Reading substitutions in a minibinder against an archease domain

Target sequence: MTTHVFRFRFASGVDLAEAESTLHLAILAVEGLFGEARVRMEVSYCMDAPRSALLIDGGSTVGDAVIRIFTAFLTREFGAGAFSVRRVAAATRICQRDRVSSWTAA

Starting minibinder, 91 residues: SKFSFAEQLAALLERQFGGDPEDAEAVRGLRAFFERAESEAREKGVPADPEAFIDFIFDQGSPEIRASRLSPEAQPRLKRLFEKLVDALAQ

Predicted complex (target, then binder):
Amino acid sequence: MTTHVFRFRFASGVDLAEAESTLHLAILAVEGLFGEARVRMEVSYCMDAPRSALLIDGGSTVGDAVIRIFTAFLTREFGAGAFSVRRVAAATRICQRDRVSSWTAA
Amino acid sequence: SKFSFAEQLAALLERQFGGDPEDAEAVRGLRAFFERAESEAREKGVPADPEAFIDFIFDQGSPEIRASRLSPEAQPRLKRLFEKLVDALAQ
């Protein structure tokens, strides 16, 4: 399976917990559009707190919607200069299917 | 007003975002989510006020809403965001 992973990196002035809260607002929007079951099946992300980043699985209809909506919310809340987004090469899925972050397991 | 929290929130979001086609998807999604959650809260007898509705979503809502819940660190921050939105509607 091939996925597209999107890496969001935040400026030092952005509280990562606030960014995660904004991500969940975007996920609630996507639940409204597609239903909770699709979100549980298709949305995953994980936190990279030491690098002030988070990674979201894209490449599905639902995952791409999360990325679009999250980007819109980040721009409105923090400004376009407060974060950057890039697609990273992913040979293997790096985020869990559920919303459980793998970072808290370490 | 307090009877239709979801409608008031949707109107606020459309005023802030609805003039930009790129934001329309987000507004539709949040509106649909809150409309469904409000309908479920009403069926379960949750009082028609913003605080009870927010609590229903995050602490006492349906298993599906709770099962998609935030990490423990992020949950109180999102709840404060909702509270700020409600306060903005009250003004």
């Amino acid at each position: 399976m091939t996925t597209h992973v999107f890496r969001f990196r935040f400026a030092s002035g952005v509280d990562l917990a606030e960014a995660e809260s904004t991500l969940h607002l975007a996920i609630l929007a996507v639940e409204g559009l597609f239903g909770e079951a699709r979100v549980r099946m298709e949305v995953s992300y994980c936190m990279d707190a030491p690098r002030s980043a988070l990674l979201i699985d894209g490449g599905s209809t639902v995952g791409d919607a999360v990325i679009r909506i999250f980007t819109a919310f980040l721009t409105r809340e923090f400004g376009a200069g407060a974060f950057s987004v890039r697609r990273v090469a992913a040979a293997t899925r790096i985020c869990q299917r559920d919303r459980v972050s793998s970072w808290t397991a370490a | 007003s307090k009877f239709s929290f979801a409608e008031q929130l949707a109107a606020l979001l459309e005023r802030q975002f609805g003039g930009d086609p790129e934001d329309a998807e987000a507004v539709r999604g949040l509106r649909a989510f809150f409309e469904r959650a409000e309908s479920e809260a009403r069926e379960k007898g949750v009082p028609a006020d913003p605080e009870a509705f927010i609590d229903f979503i995050f602490d006492q809502g349906s298993p599906e809403i709770r099962a998609s819940r935030l990490s423990p660190e992020a949950q109180p921050r999102l709840k404060r965001l909702f509270e700020k939105l409600v306060d903005a509607l009250a003004q």

The target is an archease domain-containing protein from Phycisphaerales. The site is mostly helical, with nonpolar L25, L28, A29, L33, I69 and F73 flanked by charged residues such as E20, E31, R68 and R76. The binder starts out meeting it mainly through helices 2 and 5. All structures and binding effects here are computed, and none has been measured.

Each candidate is made from the parent, the best design so far, and replaces it only by coming out ahead. Residues belong to the binder unless marked as the target's.

Problem: D23, in helix 2, forms a salt bridge with target R76. What does D23P do?

Solution: The prediction is essentially unchanged, and the parent stays. Proline only grazes target A72, and L30 loses its packing on target F73. The salt bridge appears dispensable.

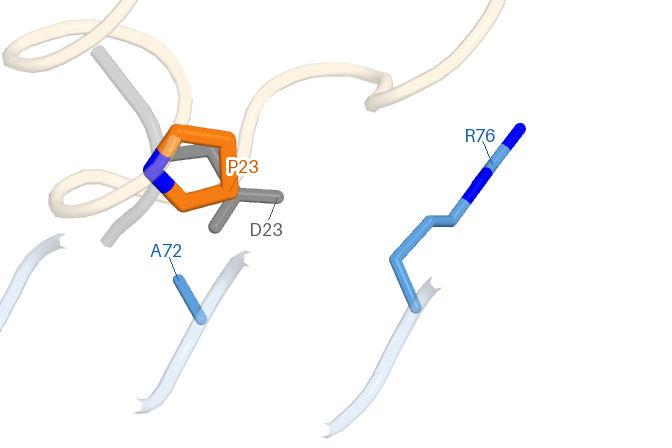
D23P near target A72 and R76, with the old side chain gray, the new one orange and target residues blue. The close-ups each come from a single predicted structure, whose polar contacts are dashed; the text goes by what most predictions agree on, which may be fewer bonds.

Problem: G29, in helix 2, lies lightly against target L28, A29, G32 and L33, while loop residue L70 packs on target H24. How does G29A with L70I fare?

Solution: It is a far poorer predicted binder, with no reliable placement on the target. Glycine may let the helices approach too closely for even a methyl group, but isoleucine's different branching could also be responsible.

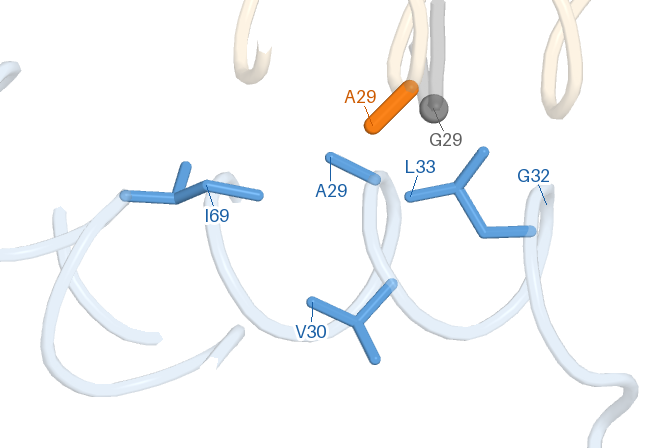
G29A beside target A29, V30, G32, L33 and I69.

Problem: E64, in helix 4, brushes target E36. R77, in helix 5, forms salt bridges with target D15 and E18 and packs on target A17 and E18. What follows from E64K and R77L?

Solution: The candidate comes out far behind in the prediction and finds no convincing position. Leucine cannot pair with the acidic patch, a plausible cause, although the charge reversal at 64 is not tested separately.

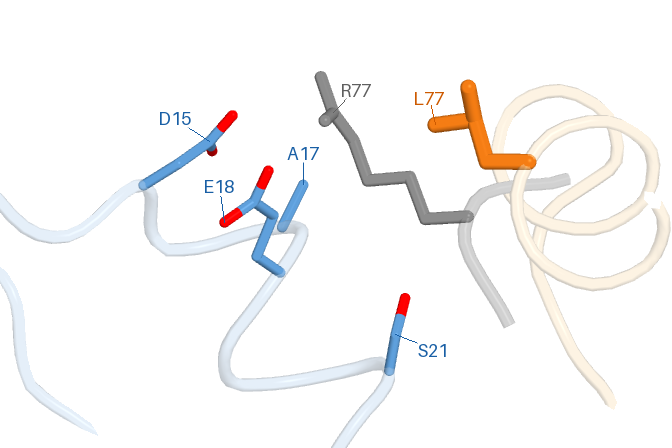
R77L laid onto the earlier pose, with target D15, A17, E18 and S21.

Problem: L81, in helix 5, only just reaches target L25. What happens with L81F?

Solution: This is a better predicted binder and becomes the parent. F81 packs on target L25, and the binder shifts, bringing A74 against target H24 and R77 against target S21. The larger ring probably fills space that leucine leaves open.

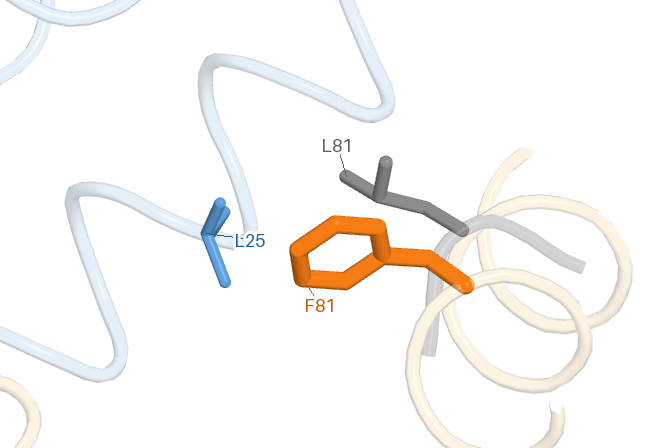
L81F beside target L25.

Problem: Next door, F82 packs on target L25 and L28. What is the effect of F82A?

Solution: Predicted binding is far poorer, and the complex no longer takes a dependable shape. Removing the ring probably leaves a hole in the nonpolar interface, and may also loosen the binder's own core.

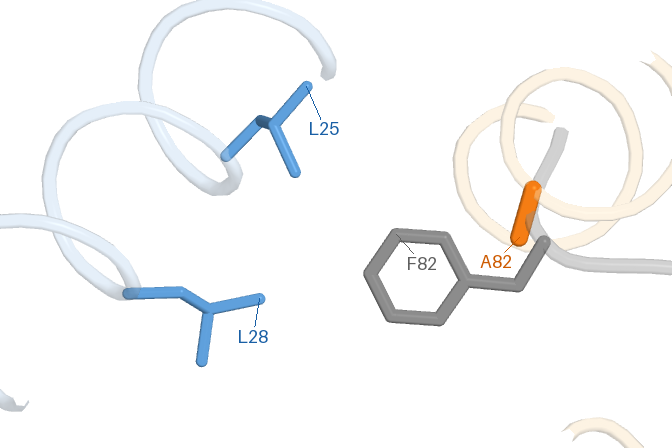
F82A with target L25 and L28.

Problem: In helix 2, E25 packs on target L33 and I69 and forms a salt bridge with target R68. A26 packs on target I69 and F73, and G29 lies near target G32. What comes of E25K, A26I and G29A together?

Solution: The prediction puts this candidate far behind, with its position unresolved. Lysine brings a positive charge toward target R68, and the other substitutions add bulk where the helices meet. Any of these could be the cause.

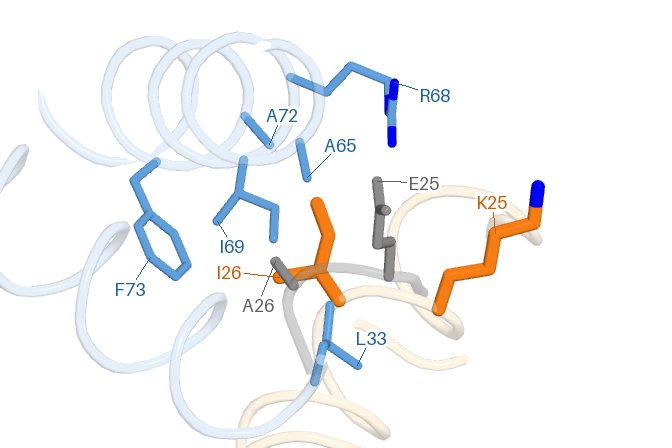
A26I and E25K laid onto the earlier pose, with target L33, R68, I69 and F73 among their neighbors.

Problem: D23 pairs with target R76, while R28 and G29 both skim target L33. How do D23F, R28N and G29L fare?

Solution: They make a far poorer predicted binder that cannot be placed with confidence. Every candidate with a side chain at 29 has lost its placement, which suggests crowding, but each also carries other substitutions.

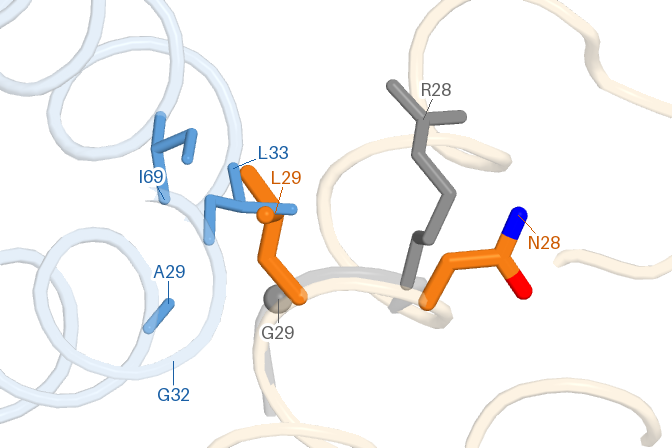
G29L and R28N laid onto the earlier pose, with target A29, G32, L33 and I69.

Problem: E25 pairs with target R68 and packs on target L33 and I69. A74, in helix 5, packs on target H24 and makes a backbone hydrogen bond to target S21. What do E25R and A74M do?

Solution: This pair lands far behind in the prediction. R25 keeps only the packing on target L33. M74 packs on target E20, S21 and H24, but the hydrogen bond goes, as does R77's packing on target E18 and S21. Trading a salt bridge for like charges is a likely cost, and methionine may also displace helix 5.

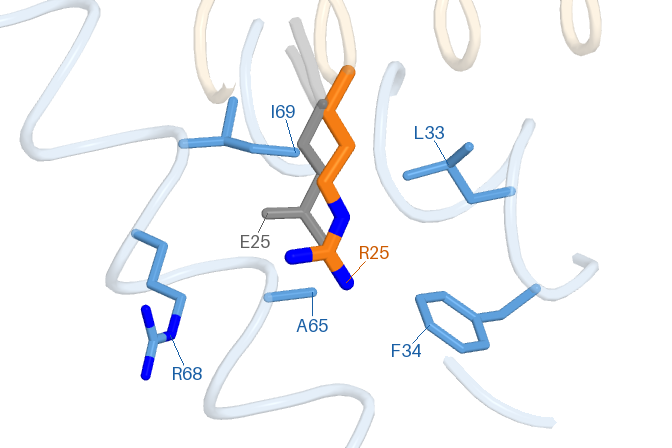
E25R with target L33, F34, A65, R68 and I69.

Problem: R28 has only a glancing contact with target L33. What does R28A change alone?

Solution: The candidate is level with the parent in the prediction and is not kept. Alanine still grazes target L33, though E25 stops packing there. The long, charged side chain seems to contribute little.

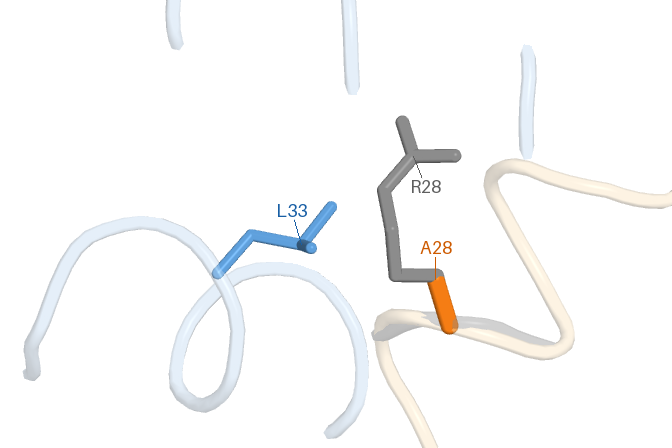
R28A beside target L33.

Problem: A26 packs on target I69 and F73. What is the result of A26F?

Solution: The result is a far poorer predicted binder with no trustworthy placement. Although the surroundings are nonpolar, they probably leave no room for a ring.

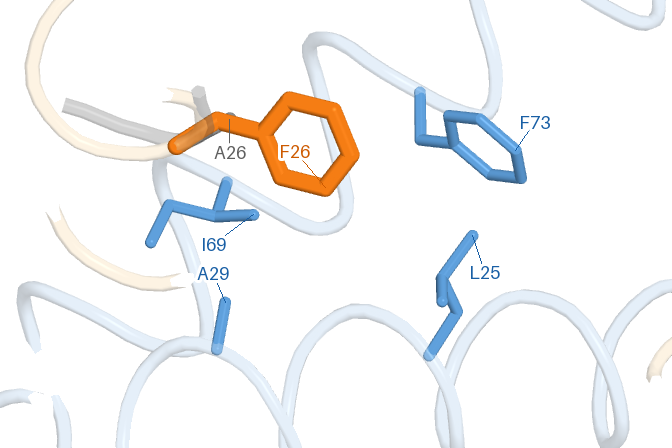
A26F among target L25, A29, I69 and F73.

Problem: At the same position, facing target I69 and F73, what is the result of A26G?

Solution: Glycine comes out ahead in the prediction and is carried forward. G26 only brushes target A29, I69 and F73, but L30 gains packing on target L28, F33 packs on target E31, and S62 hydrogen-bonds to that glutamate. The contacts of A74 with target H24 and R77 with target S21 lapse. Losing the methyl group may let helix 2 settle more snugly, which fits the poor showing of larger residues here.

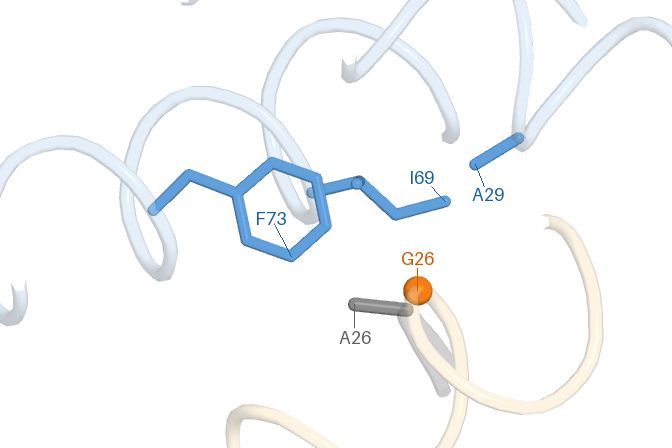
A26G with target A29, I69 and F73.

Problem: E22, in helix 2, grazes target A72, and D23 pairs with target R76. Loop residue R69 loosely touches a patch that includes target E20 and Y45. What do E22D, D23A and R69P bring?

Solution: Together they give a better predicted binder, the new parent. The binder shifts, and D22 packs on target R68 and forms a salt bridge with it. A23 lightly touches target A72 and F73, and P69 target H24. F17 gains packing on target L25 and R66 on target L28, while A67's backbone bonds to target E31. S62's hydrogen bond and F82's packing on target L28 are lost. The new charge pair and a stiffer loop may both help, but the credit cannot be divided.

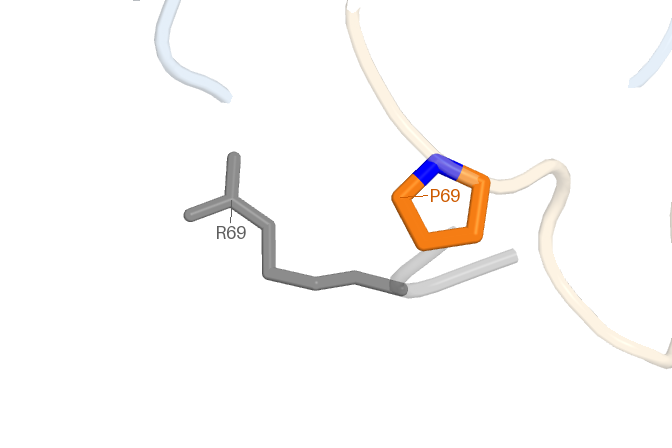
R69P with the old binder laid onto the new pose, and no target residue close enough to draw.

Problem: D22 now pairs with target R68. A67, in helix 4, packs on target E36 and V39 and makes backbone hydrogen bonds to target E31 and R40. How do D22I and A67K fare?

Solution: The candidate falls behind in the prediction. I22 packs on target R68, I69 and A72 but cannot form the salt bridge. K67 loses alanine's contacts and puts a positive charge near target R40. Either substitution could outweigh the added packing.

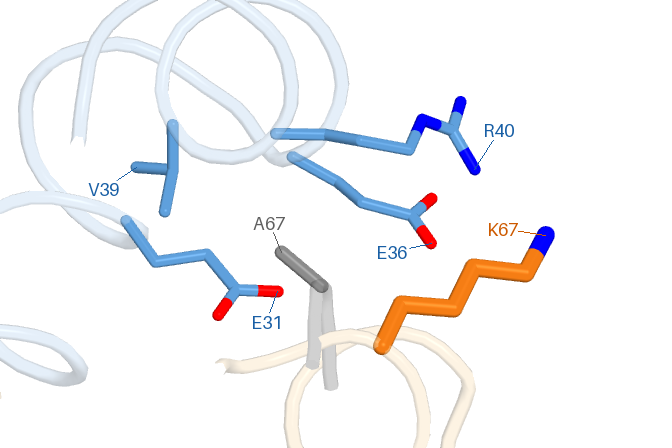
A67K with target E31, E36, V39 and R40.

Problem: Q16, in helix 1, makes a backbone hydrogen bond to target R76. What does Q16Y do?

Solution: Predicted binding stays about the same, so glutamine remains. Tyrosine keeps that bond, packs on target R76 and E77, and hydrogen-bonds to target E77. These extra contacts do not explain the flat result.

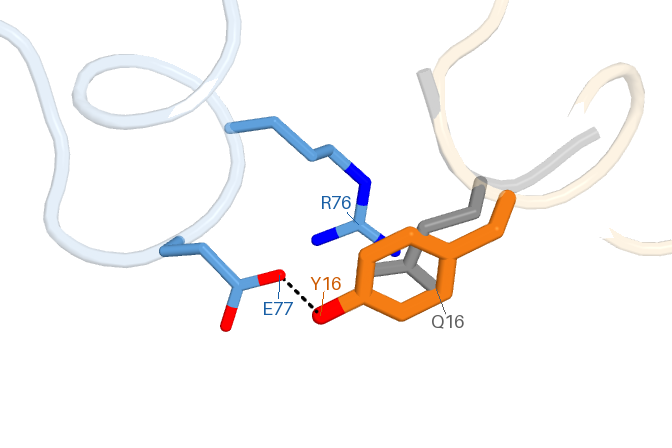
Q16Y with target R76 and E77.

Problem: Loop residue S71 hydrogen-bonds to target E20, and L89, in helix 5, has no lasting contact with the target. What follows from S71P and L89A?

Solution: The pair comes out ahead in the prediction and joins the parent. P71 merely brushes target H24 and Y45, and A89 stays clear. Elsewhere, R36 bonds to the backbone of target G32, S68 bonds to target E31, and P69 packs on it. F33 and A67 give up contacts with target E31, and R66 with target L28. Proline may hold the loop in a helpful shape, though an indirect effect of L89A remains possible.

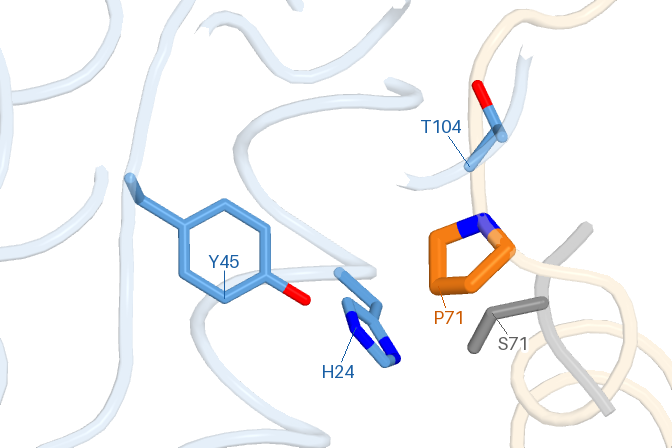
S71P with the old binder laid onto the new pose, near target H24, Y45 and T104.

Problem: L70 now packs on target H24, I27 and L28. What happens with L70V?

Solution: Valine makes a poorer predicted binder. It touches the same residues, but P69 loses its packing on target E31 and R77 its salt bridge with target E20, despite new packing by F33 and R77. A shorter side chain branched near the backbone may seat the loop less well, and that branching could also matter in the earlier L70I candidate.

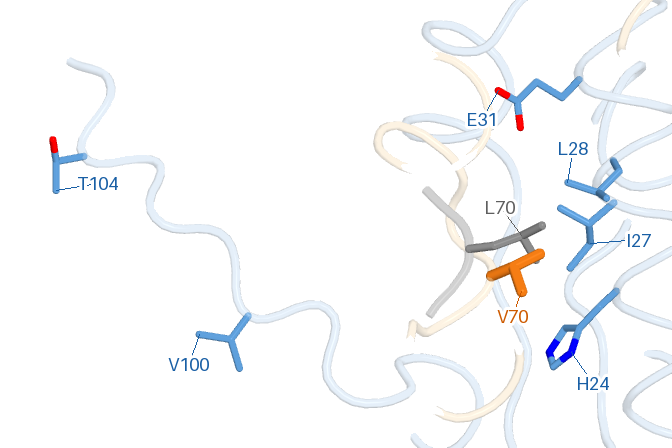
L70V with target H24, I27, L28 and E31 among its neighbors.

Problem: F3, in a loop at the start of the chain, makes no regular contact with the target. What does F3E do?

Solution: The prediction hardly moves, and the parent stands. Glutamate also stays off the target, which probably explains why so large a chemical change matters so little.

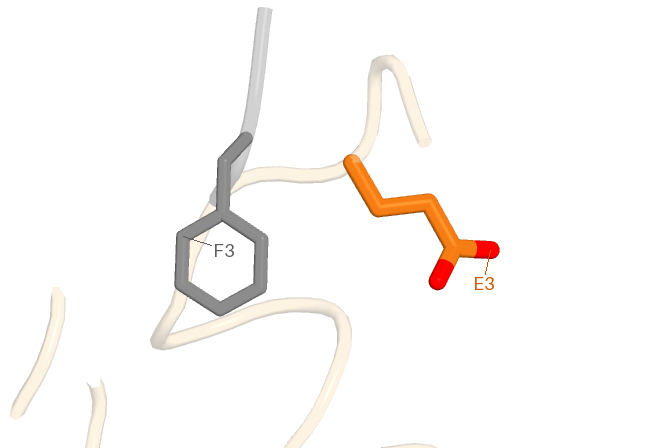
F3E with the old binder laid onto the new pose, and no target residue close enough to draw.

Problem: In this parent, Q16 only grazes target R76, and I65, in helix 4, grazes target L28. How does Q16Y fare with I65A?

Solution: The combination is behind in the prediction. Y16 again engages target R76 and E77, while A65 loses touch with the target. F33 and R66 gain contacts with target E31, but S68 loses its bond there, and A67 lets go of target E36 and R40. Since Q16Y alone is neutral in an earlier parent, I65A is the likelier cause, perhaps by weakening support for helix 4 and its loop.

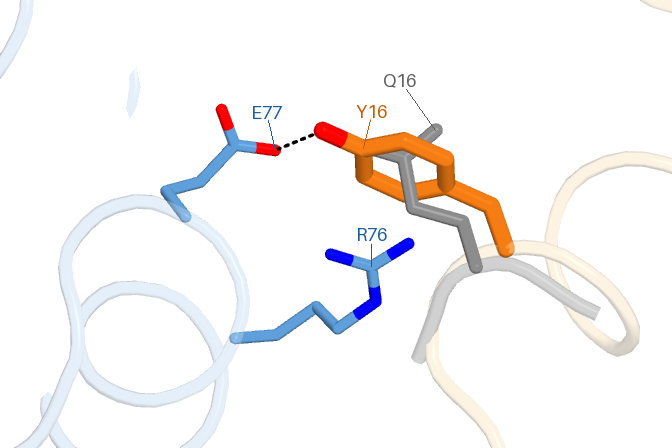
Q16Y in this candidate, with target R76 and E77.

Problem: P21, in helix 2, has no steady partner on the target. What does P21E change?

Solution: The prediction is about even, and proline stays. Glutamate finds no partner either, and A23 loses its packing on target F73 at no evident cost.

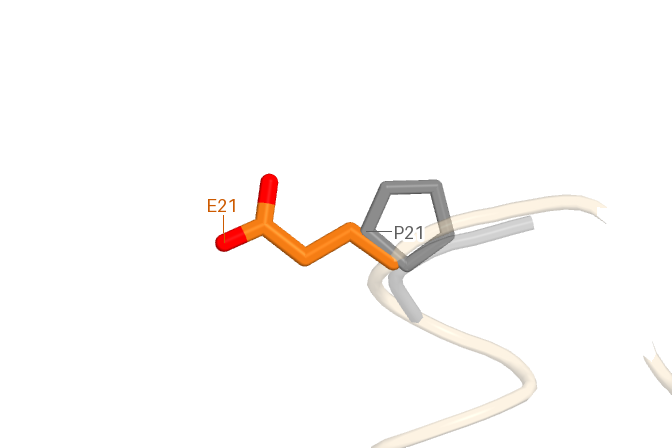
P21E, with no target residue close enough to draw.

The best design overall carries E22D, D23A, A26G, R69P, S71P, L81F and L89A. It is a far better predicted binder than the start, and its interface is modelled with confidence.

Final sequence: SKFSFAEQLAALLERQFGGDPDAAEGVRGLRAFFERAESEAREKGVPADPEAFIDFIFDQGSPEIRASPLPPEAQPRLKRFFEKLVDAAAQ

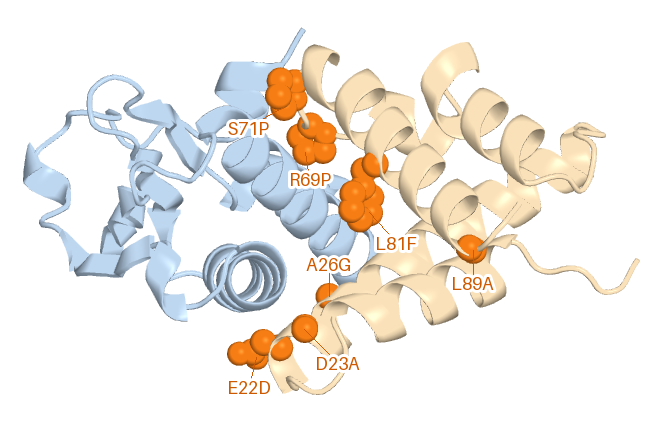
The final complex, with the target pale blue, the binder pale orange and side chains that differ from the start as orange spheres.

The predictions favor a binder that covers the target's nonpolar center with large hydrophobic side chains. F17, L30, L78, F81 and F82 gather on target L25, while L30, F33 and L70 cover target L28. The most direct evidence supports phenylalanine at 81 and 82 and leucine at 70. Where helix 2 runs closest to the target, the preference reverses: glycine is favored at 26 and, less certainly, at 29.

Around that center, the predictions favor acids at 22 and 25 facing target R68, arginine at 77 facing the acidic patch near target E20, and alanine at 67 and 74. Prolines at 69 and 71 also belong to the favored design, although these charge and loop preferences rest on combined substitutions. Positions 3, 16, 21, 23 and 28 tolerate some change. The things to avoid are bulk at the close helix contact, trimming the large nonpolar anchors, and positive charge beside target R40 or R68.